The starting design was a 63-residue minibinder with two helices, set against proteasome assembly chaperone 3. All structures and binding changes described here are computational predictions, not observations.

Target: MEQAVRQGALELHGITTEIVVQSFSDRTMVNVTQLEKMGTMLLVTSEASGMGGRSFNVKTLLGRRDDPLLLVYARQLAEQMRLDHPLLLAIALKEEGRDSATFAAVVNKVLALGQ

Starting binder: DVEELIEEYGDFNEEDLKEIIKIVEKLVKSSFKPPKSELNDIANRWFKLYPQLVKELKKILSQ

The predicted pose of the binder on its target:
Amino acid sequence: MEQAVRQGALELHGITTEIVVQSFSDRTMVNVTQLEKMGTMLLVTSEASGMGGRSFNVKTLLGRRDDPLLLVYARQLAEQMRLDHPLLLAIALKEEGRDSATFAAVVNKVLALGQ
Amino acid sequence: DVEELIEEYGDFNEEDLKEIIKIVEKLVKSSFKPPKSELNDIANRWFKLYPQLVKELKKILSQ
């Protein structure tokens, strides 16, 4: 089975973030939660650009639609995981868990789990 | 109901919900069993939520 599931957690300033990365050959699912909920669901798709690079399209499918931090999470993960297939991100953050240090730690943990 | 799974779900588009269902149903049907490598088994807790999410979204679409 070419499927992989990785899981982990990190704690920063008293906030626990649970992370699950589920990789398939044609898609990846990532869950990031500080609230024990799936939260907001975002879909990242990529297309080959006419300029030889990759273009990422991020769309909120369900949940908080006016939250630019979640869009940044989705784009950063797709770019750094070097995905060439869709990413479905389910993410739920506490208000006190939205700082830049937490962002960097979560991104690094997801990348480590998705290696 | 879906509000217990999703933090906030204001307006939605039926096409978007169908896309979520499509992706998540493939995850459910994969027959994947997460490894038991950690006492908390975070992945198993989340895998139990996938069928519930699909069921709730389909319920919304059938209205």

The binder's N-terminal loop ran along target Met38, Gly39 and Leu62 to Arg65. Helix 1 crossed the target's strands, with binder Ile20 on target Met41, Leu61 and Leu62, and binder Leu27 on target Gln22, Phe24 and Met29. Helix 2 reached target Val5, Glu18, Val20, Asn31 and Met38. This design was the first template, the running best on which mutations were made.

## Trial 1

E8A, K26I, A43P and F47Y, applied together, yielded a far looser predicted binder, with no reliable placement on the target. Binder Glu8 had formed a salt bridge with target Arg64, which alanine cannot do. Proline at 43 may have distorted helix 2, whose backbone there had hydrogen-bonded to target Gln7. No single mutation could be blamed.

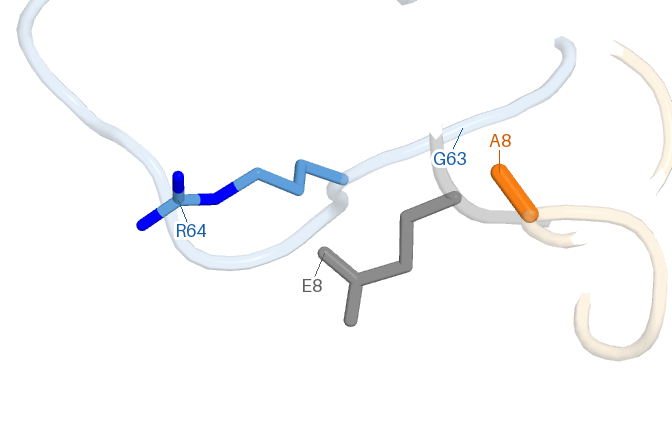
E8A overlaid on the earlier pose near target Gly63 and Arg64, with the old side chain gray, the new one orange and target residues blue. Throughout, dashed lines are the polar contacts of just the one model drawn; the description keeps to bonds found in a majority of the models.

## Trial 2

Applied to the template, I20L, I42N, W46M and Y50L favored binding in the model, and the pose shifted. Binder Leu20 kept isoleucine's partners and added target Leu88. Binder Asn42 hydrogen-bonded to target Asn31, as Tyr50 had before, while Leu50 rested on target Met29 and Met38. Binder Met46 retained only target Val20 from tryptophan's broad footprint.

Smaller, nonaromatic side chains may have let helix 2 settle better, though the credit belonged to the set. All four were carried forward.

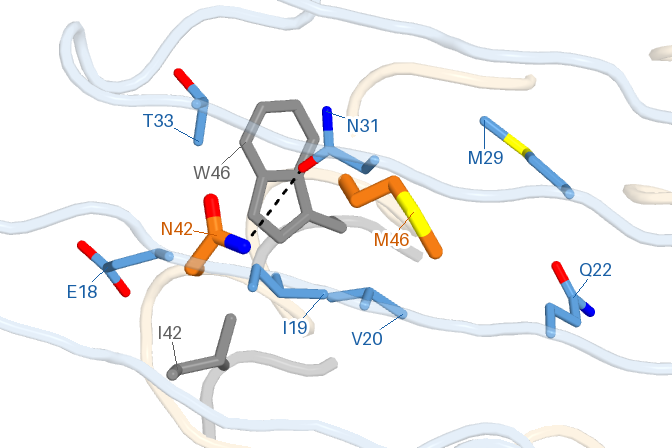
W46M and I42N with target Glu18, Val20, Met29 and Asn31.

## Trial 3

The predicted outcome of L20I, F32S, F47H and L49V was a large loss. The pose moved, and binder Ile20 touched target Lys59 and Leu61, leaving the hydrophobic Met41, Leu62 and Leu88. Binder His47 traded target Val5 for Met29 and a hydrogen bond to Gln22. Isoleucine had reached Met41 and Leu62 in the starting design, so its displacement probably reflected the combination.

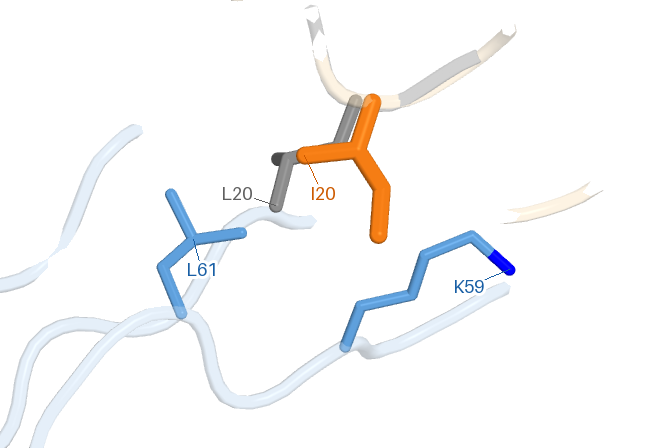
L20I near target Lys59 and Leu61, with the old binder overlaid on the new pose.

## Trial 4

Given Y9T, E19W, L27V and L50N, the binder was expected to bind far worse, and its position became uncertain. Binder Leu27 and Leu50 had both lain against target Met29, so shortening one and making the other polar plausibly weakened that greasy patch. Tryptophan also ruled out binder Glu19's salt bridge with target Lys59.

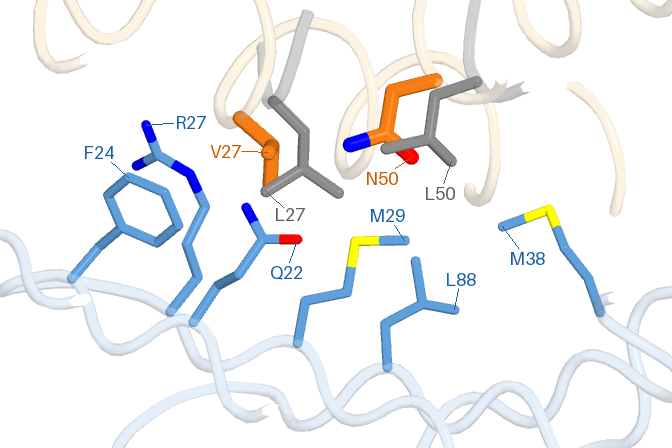
L27V and L50N with target Phe24, Met29 and Met38.

## Trial 5

S30R alone yielded a tighter predicted binder. Serine had touched only target Phe24. Arginine kept that contact, reached target Met1 and formed a salt bridge with target Asp26. Its long aliphatic stem and charged tip seemingly suited this mixed surface, despite the nearby positive charge of target Arg27. S30R joined the template.

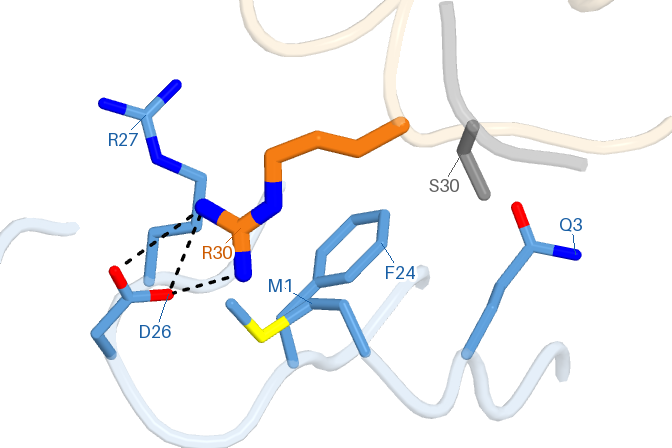
S30R with target Met1, Phe24, Asp26 and Arg27.

## Trial 6

On the new template, D16G, L27G, E38D and F47N strongly disfavored predicted binding, leaving no dependable pose. The mutations removed the side chains that paired with target Lys59 and Arg65 (Asp16), covered target Phe24 and Met29 (Leu27), and met target Val5 (Phe47). Two glycines could also have destabilized helix 1.

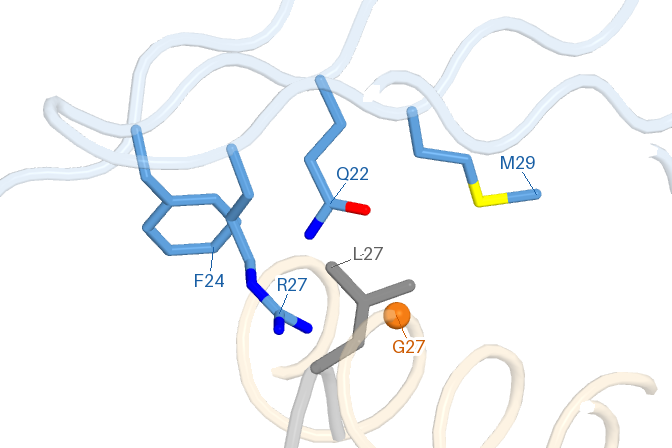
L27G overlaid on the earlier pose near target Gln22, Phe24 and Met29.

## Trial 7

For I6V, E7K, F32E and N42I, the computed outcome was a loss. Reversing the charge at binder position 7 broke the salt bridge with target Arg64, a plausible contributor. Binder Val6 kept target Leu62 but no longer reached Gly39. Binder Ile42 added contacts with target Thr33 and Glu36, without rescuing the set.

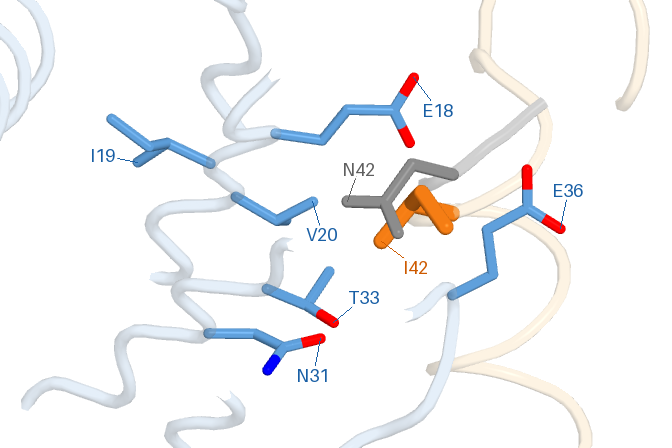
N42I with target Glu18, Thr33 and Glu36.

## Trial 8

With K26E, the binder was predicted to bind about as well as the template. Glutamate removed the like-charge pairing with target Arg27 and still leaned on it, but formed no salt bridge. Small packing losses elsewhere may have offset any benefit, and Lys26 stayed.

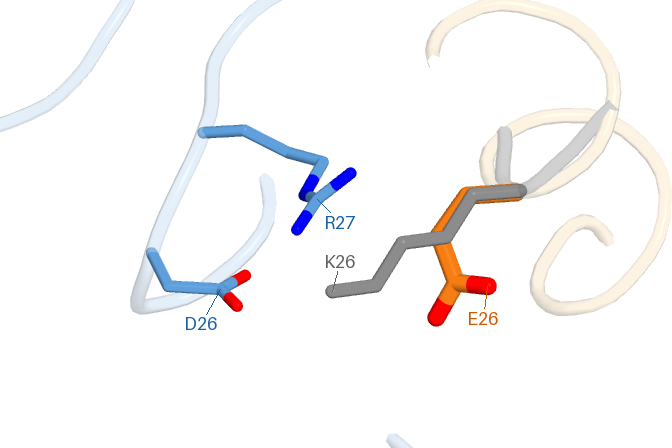
K26E with target Asp26 and Arg27.

## Trial 9

E7Q, N13W, S31H and N40Y together produced a much looser binder in the model. Binder Gln7 lost the salt bridge to target Arg64, and His31 touched target Met1 in place of serine's hydrogen bond to Gln22. Backbone hydrogen bonds from binder positions 32 and 40 to target Gln3 and Gln7 also disappeared. New packing of binder Trp13 on target Arg65 apparently could not replace these polar links.

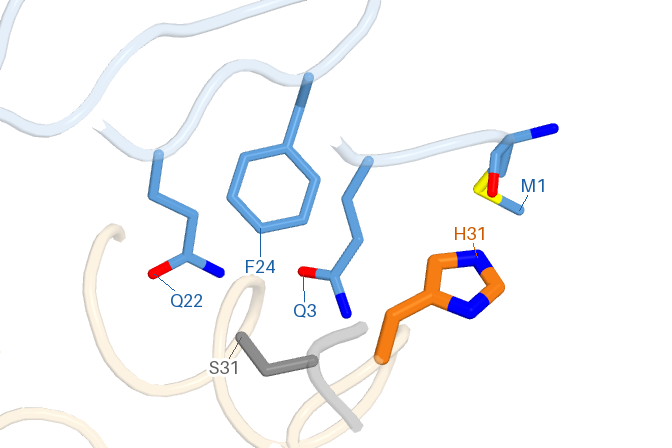
S31H with target Met1, Gln3 and Gln22.

## Trial 10

Applied to the template, E4P, L20H, L27A and L39F heavily disfavored modelled binding. Binder His20 kept only target Leu61, losing Met41 and Leu62, and binder Ala27 merely grazed target Phe24 and Met29. Thinning both hydrophobic contacts probably mattered more than binder Phe39's added packing on target Val5 and Gln7.

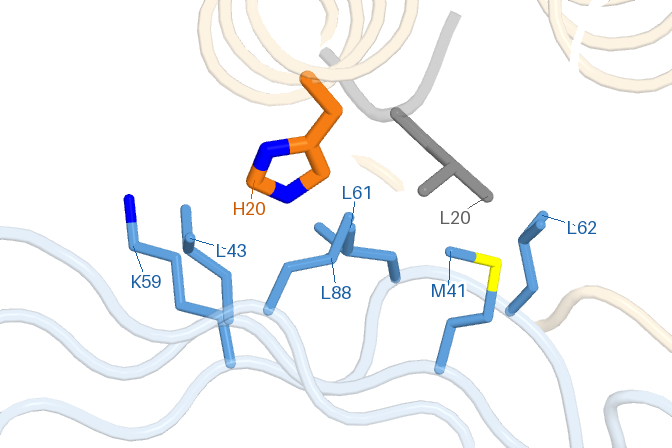
L20H with target Met41, Leu61 and Leu62.

## Trial 11

The predicted result of L27I was essentially no change. Isoleucine let go of target Gln22 but still covered Phe24 and Met29, suggesting that hydrophobic bulk mattered here more than exact branching. The template kept Leu27.

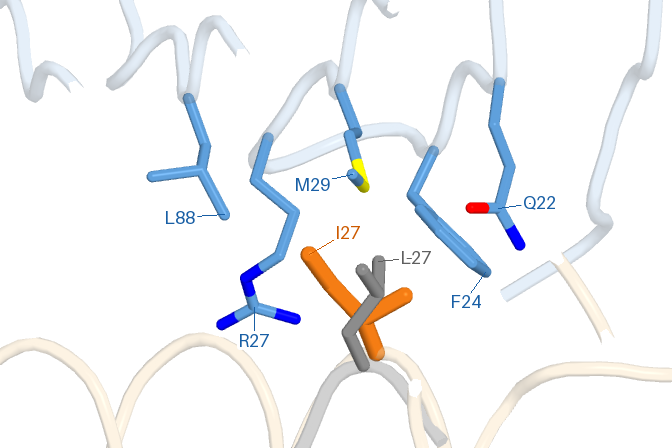
L27I with target Gln22, Phe24 and Met29.

## Trial 12

Given K22E, L27I, N40R and N42I, the binder was expected to bind worse. L27I had been neutral alone, and binder position 22 made no lasting contact either way. Binder Arg40 lost asparagine's packing and backbone hydrogen bond with target Gln7, while Ile42 touched target Glu18 and Val20. That made 40 and 42 the likelier sources, though neither was isolated.

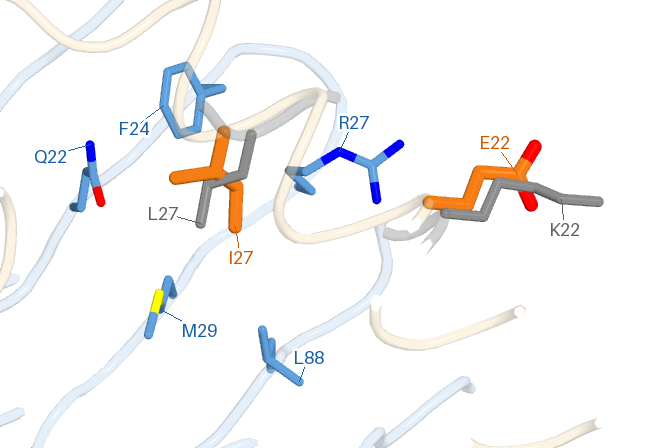
L27I and K22E with target Phe24, Arg27 and Met29.

## Trial 13

F47R by itself yielded a far looser predicted binder. Phenylalanine had rested on target Val5, whereas arginine found no stable partner, and new contacts elsewhere did not compensate. A charged group is a poor match for valine, and the ring may also have supported the binder's fold. Every earlier set that replaced Phe47 had fared badly too.

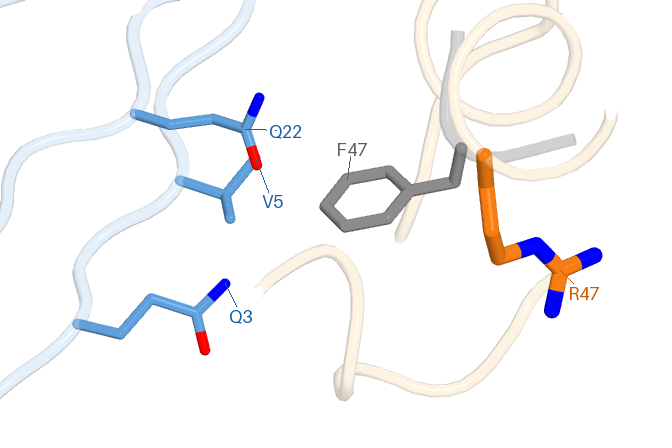
F47R with target Gln3, Val5 and Gln22.

## Trial 14

Applied to the template, L39Y disfavored binding in the model. Tyrosine lay against target Val5 and Gln7, which leucine had only brushed. However, binder Phe32 lost its backbone hydrogen bond to target Gln3, and binder Lys26 left target Arg27. The larger ring may have nudged the loop between the helices out of place.

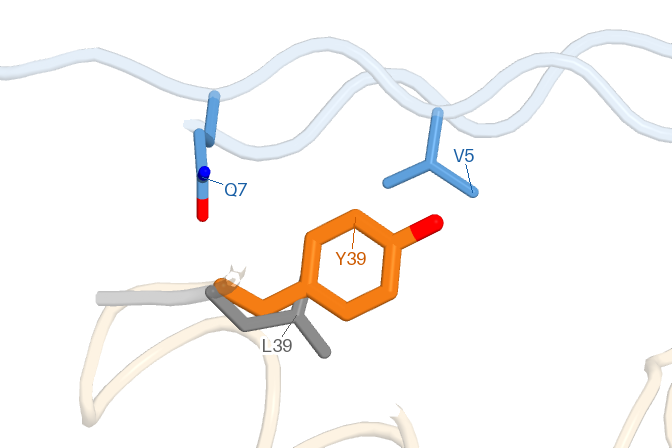
L39Y with target Val5 and Gln7.

## Trial 15

The computed outcome of I23E was about even. Glutamate kept the contact with target Leu43 and added a salt bridge to target Arg27. The cost of placing a charge beside hydrophobic residues may have cancelled that gain, and Ile23 was retained.

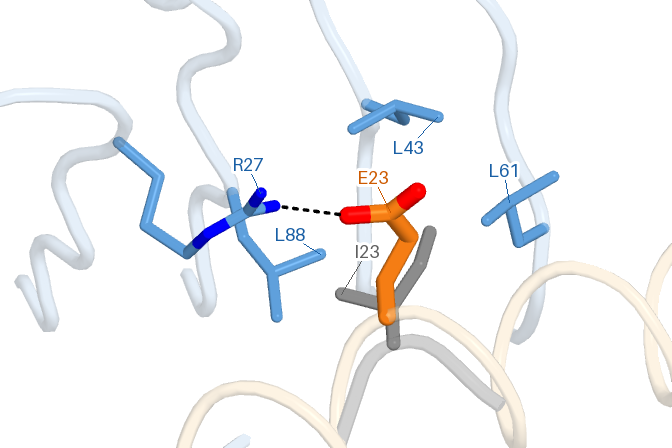
I23E with target Arg27 and Leu43.

## Trial 16

With I6Q, Y9F, L20Y and F47M, the binder was predicted to bind far worse and had no trustworthy pose. Binder Ile6, Tyr9 and Leu20 had all converged on target Leu62, so a polar glutamine and a bulky tyrosine may have disrupted that cluster. The Phe47 ring over target Val5 was gone as well.

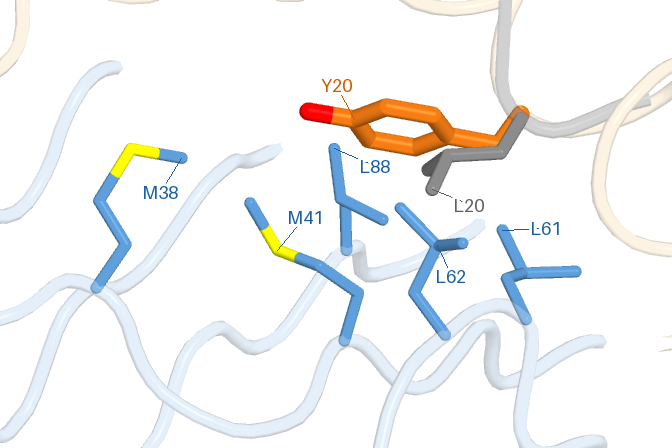
L20Y with target Met41, Leu61 and Leu62.

## Trial 17

I6L, N13E, F32L and N40L yielded a much weaker predicted binder. Binder Leu40 spread over target Gln7, Gly8 and Glu18, but the backbone hydrogen bonds from binder positions 32 and 40 vanished. Binder Tyr9 and Leu17 also came off target Leu62. As in trial 9, new packing seemed a poor exchange for the loop's hydrogen bonds.

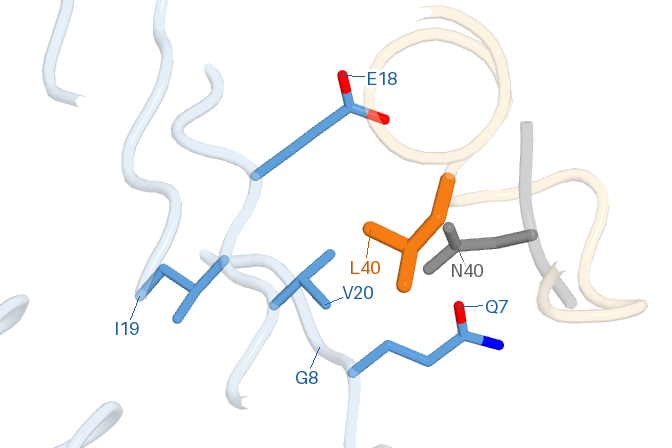
N40L with target Gln7, Gly8 and Glu18.

## Trial 18

On the template, L20Q, L27S, N42K and L50V strongly disfavored predicted binding, and no convincing pose emerged. Three binder leucines that had covered target Met41, Leu62, Phe24 and Met29 became polar or shorter, probably leaving too little hydrophobic surface to seat the helices.

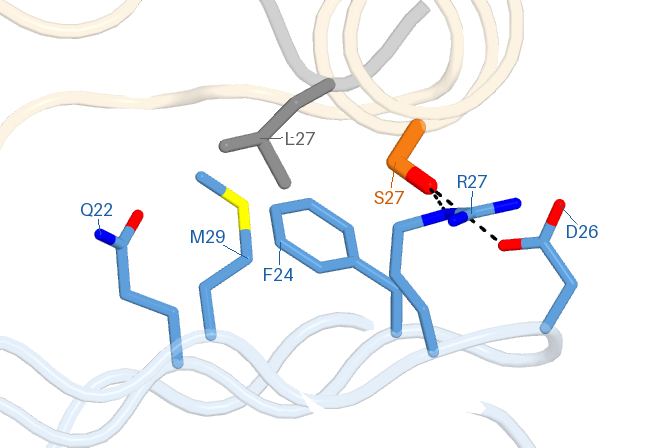
L27S with target Gln22, Phe24 and Met29.

## The final design

The best design came from trial 5 and carried I20L, S30R, I42N, W46M and Y50L. It was predicted to bind far better than the start, with a confidently modelled interface.

Final binder: DVEELIEEYGDFNEEDLKELIKIVEKLVKRSFKPPKSELNDNANRMFKLLPQLVKELKKILSQ

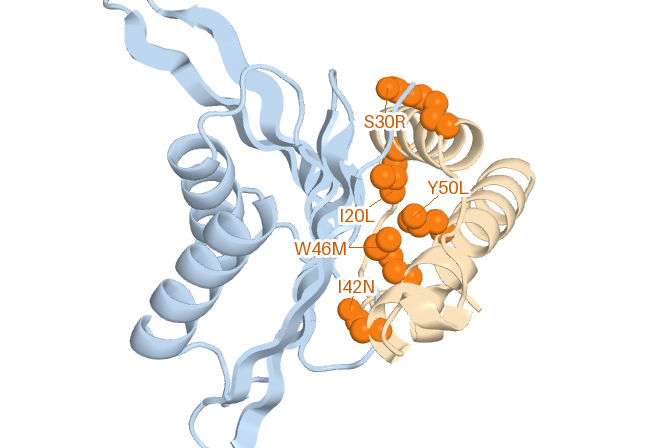
The final complex, with the target pale blue, the binder pale orange and side chains that differ from the start as orange spheres.

## What this target wants

The predictions favored medium-sized hydrophobic side chains over the target's strands: binder Leu20 on target Met41, Leu61 and Leu62, leucine or isoleucine at 27 on target Phe24 and Met29, and Met46 and Leu50 around target Val20, Met29 and Met38. Binder Phe47 over target Val5 was worth preserving.

Around that core, they favored arginine at binder position 30 beside target Asp26. Acidic residues at 7, 16 and 19 met target Arg64, Arg65 and Lys59, and binder Asn40 held target Gln7, though these positions were only mutated in combinations. Glutamate at 23 or 26 brought no net gain.

The predictions argued against arginine at 47, tyrosine at 39 and, on evidence from combined mutations, polar residues at 20, small ones at 27, and extra packing gained at the expense of the connecting loop's hydrogen bonds.